Minibinder variants against D-alanine--poly(phosphoribitol) ligase subunit 2

The target was D-alanine--poly(phosphoribitol) ligase subunit 2 from Gammaproteobacteria.

Target sequence: MNDIKSRLRDFVLGELVYCEDPDAFGDDDDLLEAGLDSLGIMRLIMFAEREFDVTLPDTDIEPDTVRTLERLSRWIEAHRR

Starting binder sequence: STKKEVFDMFEEIFSLIDNERYDDAERAVYRALRFIDRALGDPEASEDLKKFLRKNRRIAFFLLLIIAARRAAAQ

The two are predicted to dock like this:
């Protein structure tokens, strides 16, 4: 079962940020406050492009788009079709 | 595929940065840039592929800045 948001969540919590209680980390929680930095954002975007076969334009990404799992997943869904 | 090779190269770079191997990471970025530039020169490359390559070329330059900053902070 593929869920864009669930796969983003697994990558973020497994590779990019430390979260003591992963089950408490919500889809609307602020990734930057959780420790996602510029390198982490680039890794997240590249992961999404590979996993979901999209090309996300860096010039059109609003700062808030990558701020939460919910917003990023919606943006990816919009760019898949 | 070209996209897969770029993804694999960047994964190596991220891993090297995470392990504080900044000289190796920098060399890996230059290898990625050479690969990207050669792929951009291919007249058979689709516009979708070129868009991907141009974006990743900009990311690669940004990674050089991050590597330099991390190296300096480790001194």
């Amino acid at each position: 079962m593929n869920d864009i948001k669930s796969r983003l969540r697994d990558f973020v919590l497994g590779e990019l940020v430390y979260c003591e209680d992963p089950d408490a980390f919500g889809d609307d929680d602020d990734l930057l406050e959780a420790g996602l930095d510029s390198l982490g954002i680039m890794r997240l975007i590249m992961f999404a492009e590979r996993e979901f076969d999209v090309t996300l334009p860096d010039t059109d990404i609003e700062p808030d788009t990558v701020r939460t799992l919910e917003r990023l997943s919606r943006w990816i869904e919009a760019h898949r079709r | 595929s070209t996209k897969k090779e770029v993804f694999d190269m960047f994964e190596e770079i991220f891993s090297l940065i995470d392990n504080e191997r900044y000289d190796d990471a920098e060399r890996a970025v230059y290898r990625a840039l050479r690969f990207i530039d050669r792929a951009l020169g291919d007249p058979e490359a689709s516009e979708d592929l070129k868009k991907f390559l141009r974006k990743n070329r900009r990311i690669a330059f940004f990674l050089l800045l991050i590597i330099a900053a991390r190296r300096a902070a480790a001194q």

All structures and changes in binding described here were predicted by computation, not measured.

Trial 1 applied F7L/R70E to the starting binder, and predicted affinity decreased. Binder F7, on helix 1, had rested against target M46, E49 and R50, while binder R70, on helix 3, had formed a salt bridge with target D37. The variant could not be placed reliably on the target, so its contacts were unknown. Leucine offers less packing surface and glutamate would be expected to repel D37, so either change could have been responsible. The starting design remained the incumbent.

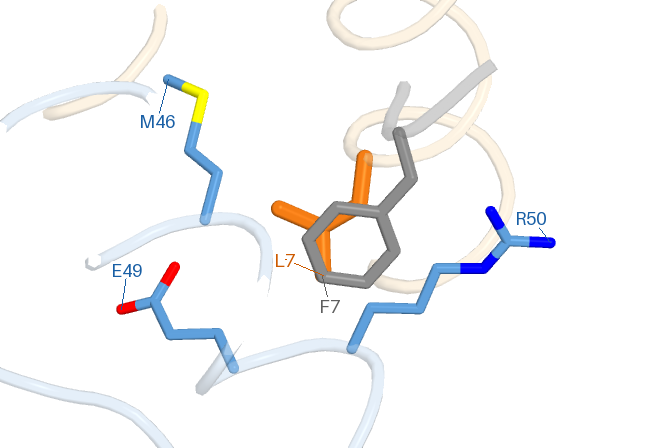
Binder change F7L, with the old side chain in gray, the new one in orange and target M46, E49 and R50 in blue. Here and below, any dashes link polar atoms that lie close in one sampled model; the text counts only contacts that most of the models share.

Trial 2 tested L63W on helix 3, which lowered predicted affinity. The binder's leucine had lain against target M42. No dependable model of the complex emerged with tryptophan, whose large, rigid ring system may not have fitted the space beside that methionine. L63 was retained.

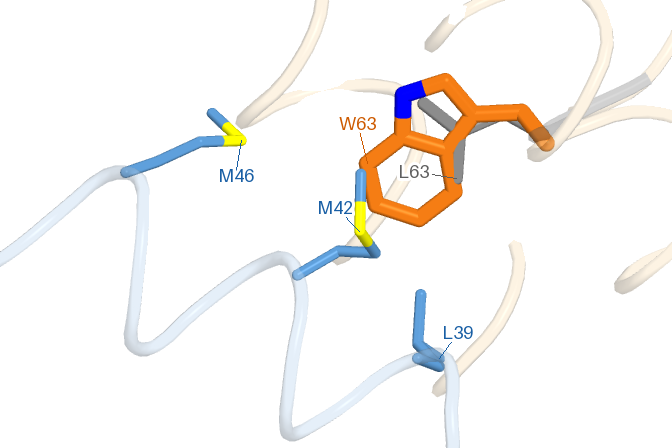
Binder change L63W with target L39, M42 and M46.

In trial 3, F14W on helix 1 decreased predicted affinity. Binder F14 had packed against target L39, R43 and M46, a largely nonpolar surface well suited to a phenyl ring. How the variant would sit was uncertain, but since tryptophan is also aromatic, its size or shape was the likelier problem. The change was dropped.

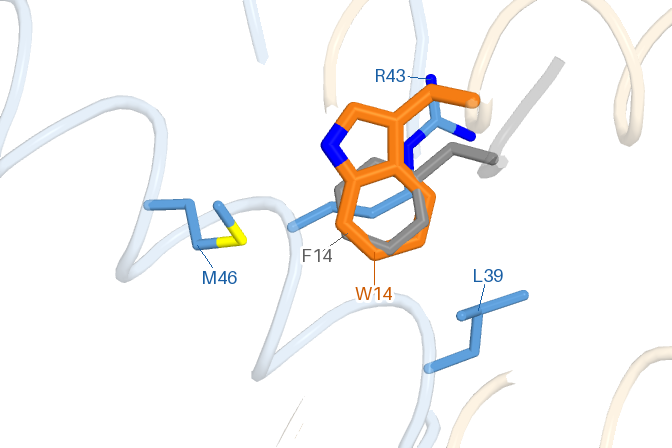
Binder change F14W with target L39, R43 and M46.

Trial 4 introduced K4E on helix 1, and predicted affinity increased. Binder K4 had held a positive charge close to target R50, which is also positive. The glutamate formed a salt bridge with that same arginine, and turning a repulsion into an attraction plausibly accounted for the gain. This variant became the incumbent.

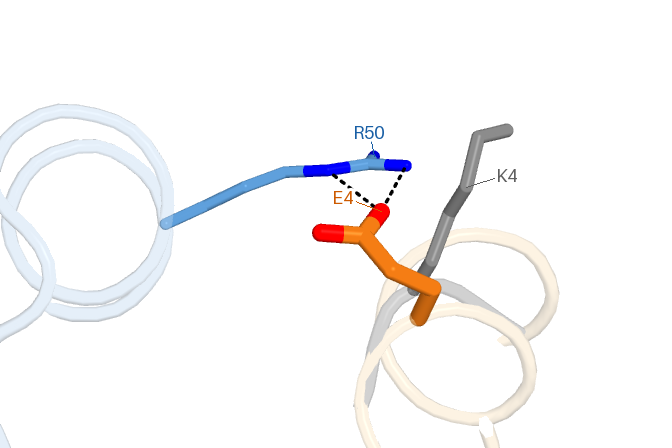
Binder change K4E with target R50.

Trial 5 combined changes on helices 1 and 3, F10L/L63M. Predicted affinity fell sharply. In the starting design, binder F10 had contacted target M46 and binder L63 had contacted target M42. The variant gave no trustworthy bound arrangement to compare. Both replacements were hydrophobic, which suggested that side-chain shape also mattered against these methionines, though the loss could not be assigned to either alone. Neither was kept.

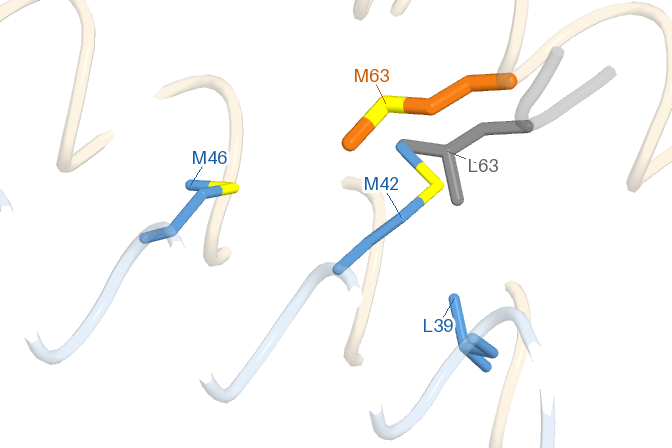
Binder change L63M with target L39, M42 and M46.

With F7Y/D18L in trial 6, both on helix 1, predicted affinity rose. Binder Y7 preserved the ring's packing against target M46, E49 and R50 and added a hydrogen bond to E49. At binder position 18, a salt bridge with target R43 gave way to nonpolar contact with target L39. Elsewhere, binder E11, F14 and I66 gained contacts with target M46, M42 and S38, respectively. Either the hydrogen bond or the broader packing could have helped, and this trial did not separate them. Both changes joined K4E in the incumbent.

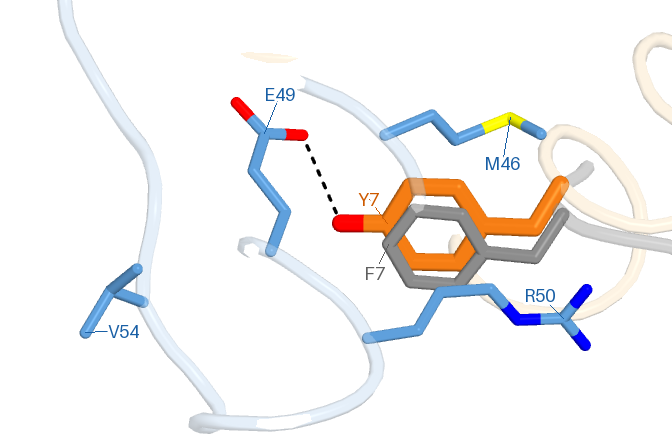
Binder change F7Y with target M46, E49, R50 and V54.

Trial 7 made the helix 3 change I59R, which increased predicted affinity. Binder I59 had only grazed target M42. The arginine lay against target M42 and M46 and formed salt bridges with target E49 and D58. It appeared to suit a site where nonpolar surface adjoins acidic residues, with a long stem for the methionines and a charged tip for the carboxylates. Binder I66 also gained contact with target L39. The improvement came even though binder E11 lost its interactions with target M46 and R50, and binder R58 lost its salt bridge to target D58. I59R was carried forward.

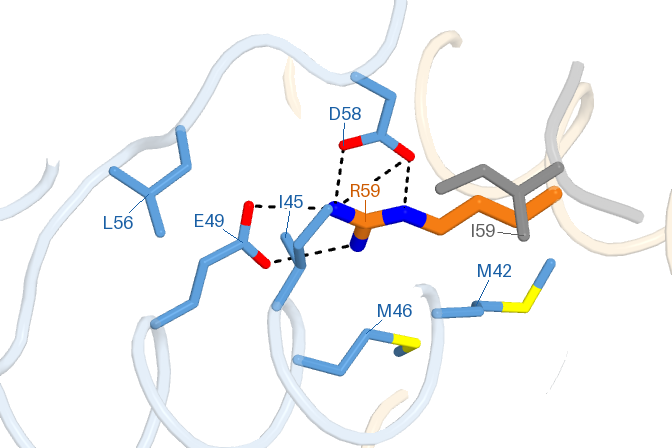
Binder change I59R with target M42, I45, M46, E49, L56 and D58.

Trial 8, R58V on helix 3, left predicted affinity about the same. In the incumbent, binder R58 merely brushed target T59, and the valine made no consistent contact with the target. With binder R59 now engaging target D58, the neighbouring arginine apparently had little left to contribute. The incumbent stood.

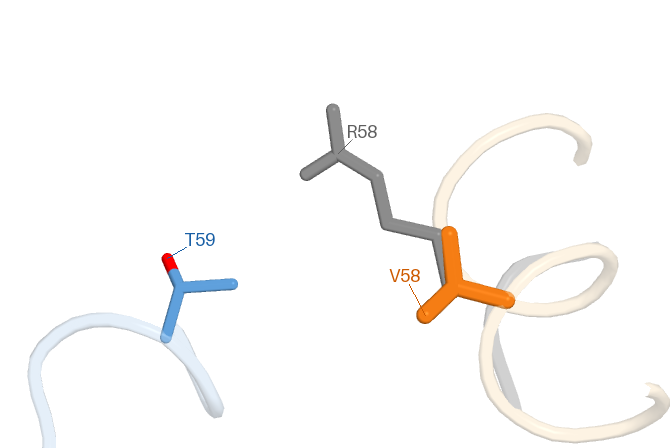
Binder change R58V with target T59.

Trial 9 shortened a helix 3 side chain with I66V, and predicted affinity was essentially unchanged. Binder I66 had touched target S38 and L39, whereas the valine kept no lasting contact. Binder L18 also lost its packing against L39. These contacts seemed dispensable in this setting, perhaps because binder F14 and I17 still covered that leucine. I66 stayed.

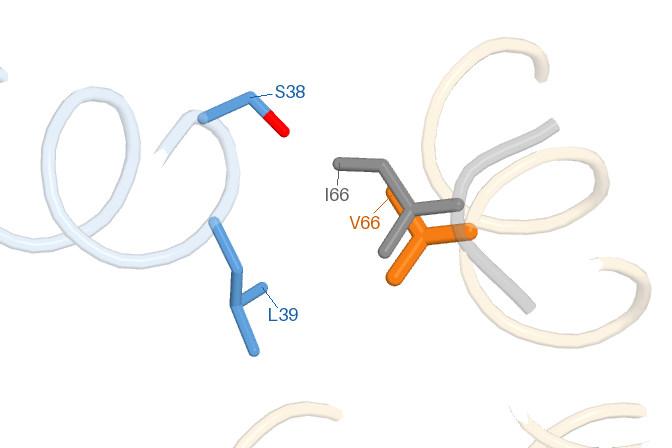
Binder change I66V with target S38 and L39.

In trial 10, F10A/F14I on helix 1 produced a large decrease in predicted affinity. Binder F10 had covered target M42 and M46, but alanine reached only M46. Binder F14 had spanned target L39, M42, R43 and M46, but isoleucine reached only R43. Binder Y7, I17 and I66 also lost their packing against target E49, L39 and S38, respectively, and a regained salt bridge between binder E11 and target R50 did not compensate. Removing both rings probably hollowed out the hydrophobic centre of the interface, although the share of each was unresolved. The variant was discarded.

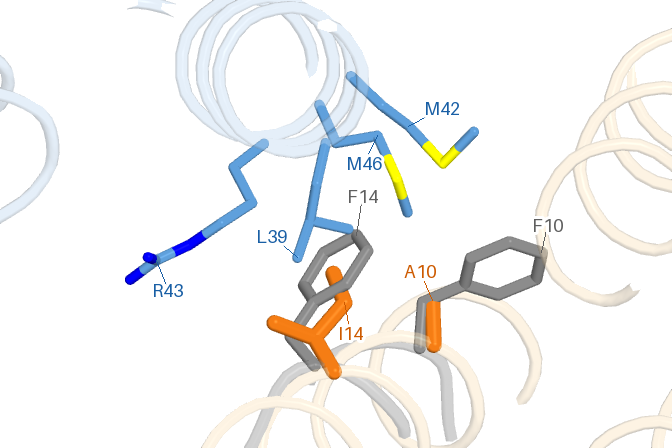
Binder changes F10A/F14I with target L39, M42, R43 and M46.

Trial 11 tried K55R on helix 3, with no appreciable effect on predicted affinity. Binder K55 had made a salt bridge with target E49, donated a hydrogen bond to the backbone of target L56 and leaned on target D58. The arginine kept the salt bridge and lay against target P57, while binder R59 took over the bond to the L56 backbone. That handover may have evened out the exchange. The incumbent kept K55.

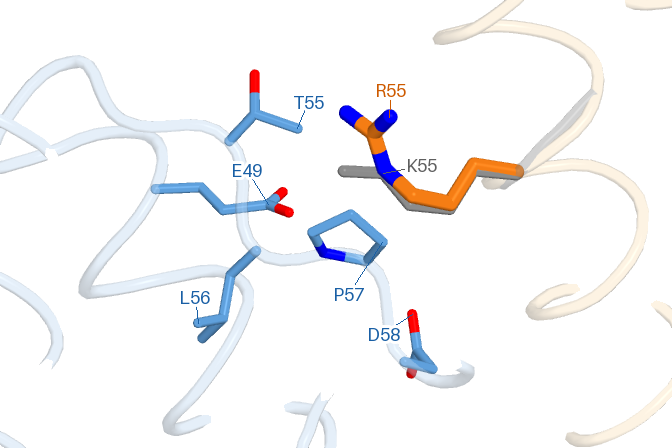
Binder change K55R with target E49, T55, L56, P57 and D58.

After N56V on helix 3 in trial 12, predicted affinity held steady. The binder's asparagine and the valine that replaced it both made only glancing contact with target M46. A more hydrophobic side chain presumably gained nothing because it still did not reach far enough to bury the methionine. The change was not adopted.

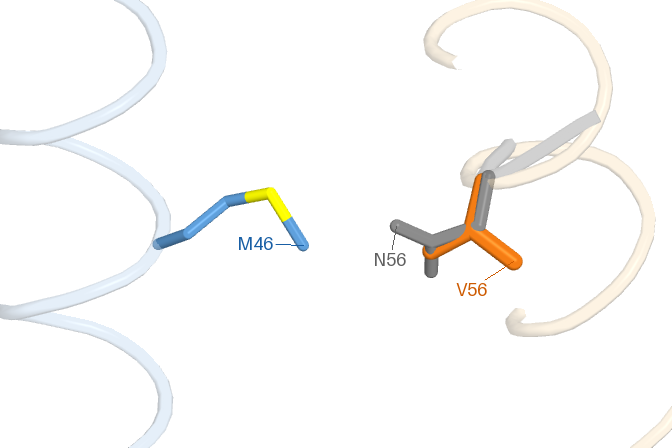
Binder change N56V with target M46.

Trial 13 restored the original helix 1 residue with Y7F, and predicted affinity hardly moved. The binder's phenylalanine packed against target M46, E49 and R50 as the tyrosine had, but lacked the hydrogen bond to E49. The hydroxyl therefore seemed to add little. This pointed to D18L as the likelier source of the gain in trial 6, with the caveat that binder R59 had since arrived beside E49 and might have made the bond redundant. Y7 remained in the incumbent.

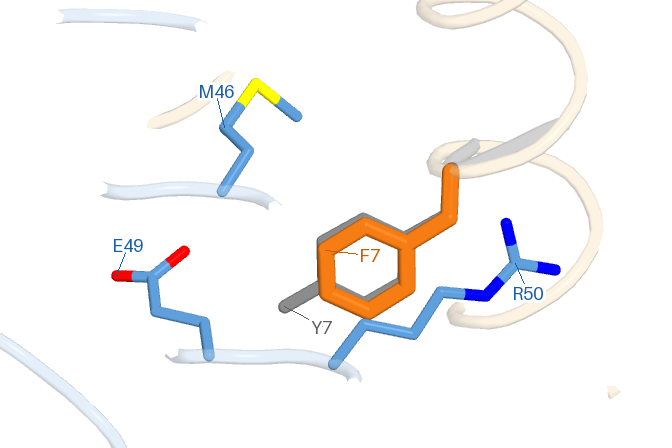
Binder change Y7F with target M46, E49 and R50.

Trial 14 made the helix 3 change K51R. Predicted affinity stayed level. Neither side chain at binder position 51 had a persistent contact with the target, and the charge was conserved, so little effect would be expected. The incumbent was unchanged.

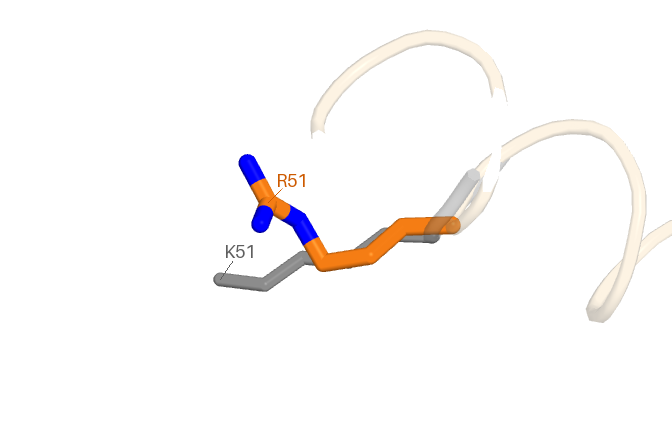
Binder change K51R, with no target residue near enough to be drawn.

Trial 15 reversed a charge on helix 3 with R59E, and predicted affinity dropped steeply. Binder R59 had paired with target E49 and D58 while covering target M42 and M46, but the glutamate only skimmed M42. Binder Y7 also lost its hydrogen bond and packing with E49. A shorter, negative side chain facing acidic residues probably added repulsion to the loss of contacts. R59 was retained.

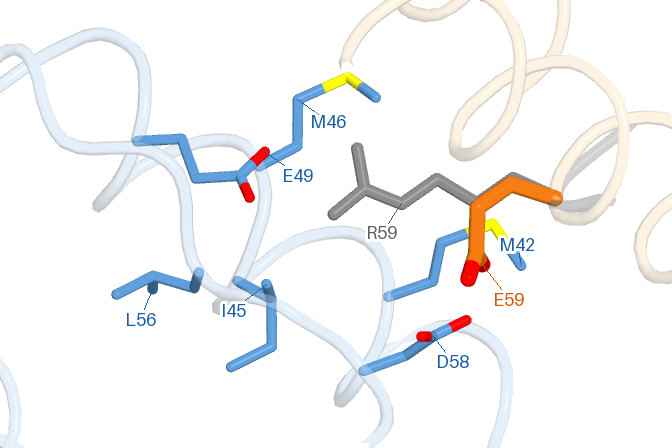
Binder change R59E with target M42, I45, M46, E49, L56 and D58.

For R59Y/R70K in trial 16, both on helix 3, predicted affinity decreased. Binder Y59 packed against target M42, M46 and D58 but could not replace the arginine's salt bridges. Binder K70 made only marginal contact with target D37 and L39, where R70 had been paired with D37. Binder R58 recovered its salt bridge to target D58, while binder Y7 lost its hydrogen bond to target E49 and binder I66 lost contact with target L39. The missing charge pairs were a plausible cause, though either change could have contributed. Both were set aside.

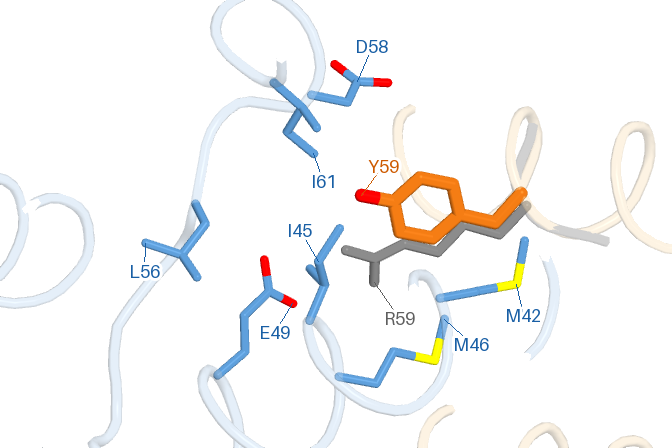
Binder change R59Y with target M42, I45, M46, E49, L56, D58 and I61.

Trial 17 tested R70K alone, and predicted affinity was comparable to the incumbent's. Here the binder's lysine maintained the salt bridge with target D37, so either positive side chain seemed adequate. By inference, the decrease in trial 16 came mainly from R59Y, alone or through its effect on K70, and packing at binder position 59 was no substitute for positive charge. The incumbent kept R70.

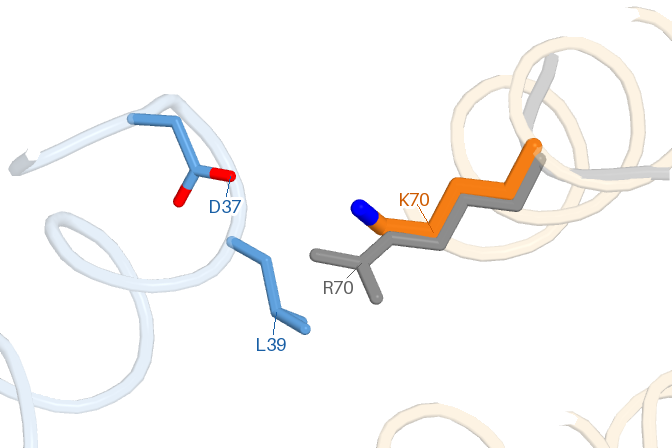
Binder change R70K with target D37 and L39.

Trial 18, K55I on helix 3, made no clear difference to predicted affinity. The binder's isoleucine rested on target P57, giving up the lysine's salt bridge with target E49, its backbone hydrogen bond to target L56 and its contact with target D58. Binder R59 again picked up the L56 bond and was already paired with E49, which may explain why position 55 tolerated both arginine and isoleucine. The change was not kept.

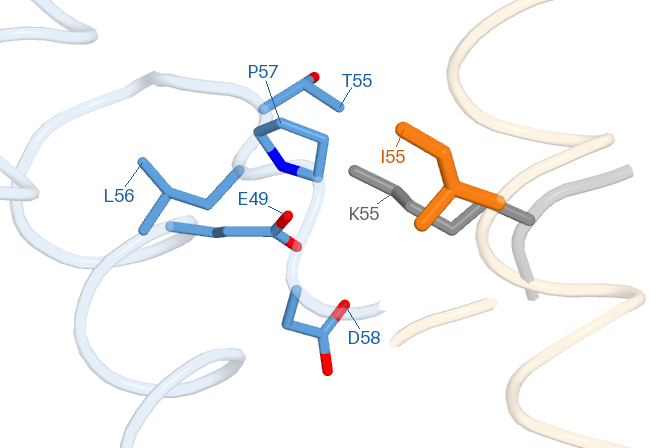
Binder change K55I with target E49, T55, L56, P57 and D58.

The best design overall was the incumbent from trial 7, carrying K4E/F7Y/D18L/I59R. Its predicted affinity was far higher than that of the starting design, and its interface was modelled with confidence.

Final binder sequence: STKEEVYDMFEEIFSLILNERYDDAERAVYRALRFIDRALGDPEASEDLKKFLRKNRRRAFFLLLIIAARRAAAQ

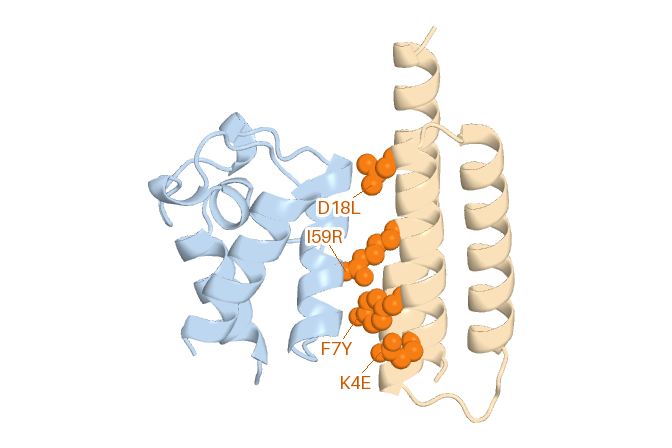
The whole final complex, with the target in pale blue, the binder in pale orange and the side chains that differ from the start as orange spheres.

Against this target, the predictions favored a hydrophobic centre fitted to target L39, M42 and M46. Binder F10, F14 and L63 lay on that surface, along with I17 and F62, which were never varied. Either phenylalanine or tyrosine served at binder position 7, and leucine was probably preferable to aspartate at position 18. Around this centre they favored complementary charges: glutamate at binder position 4, joining binder D8 against target R50, and arginine or lysine at binder position 70, facing target D37. Binder position 59 did best with arginine, which reached both the target's methionines and its acidic E49 and D58. With that arginine present, binder positions 51, 55, 56, 58 and 66 tolerated the changes tried without benefiting from them.

The binder features that the predictions disfavored were lysine at position 4, tryptophan at 14 or 63, and isoleucine, tyrosine or glutamate in place of arginine at 59. They also argued against F7L/R70E, and strongly against F10L/L63M and F10A/F14I, both of which removed the ring at position 10 while altering another residue in the hydrophobic centre.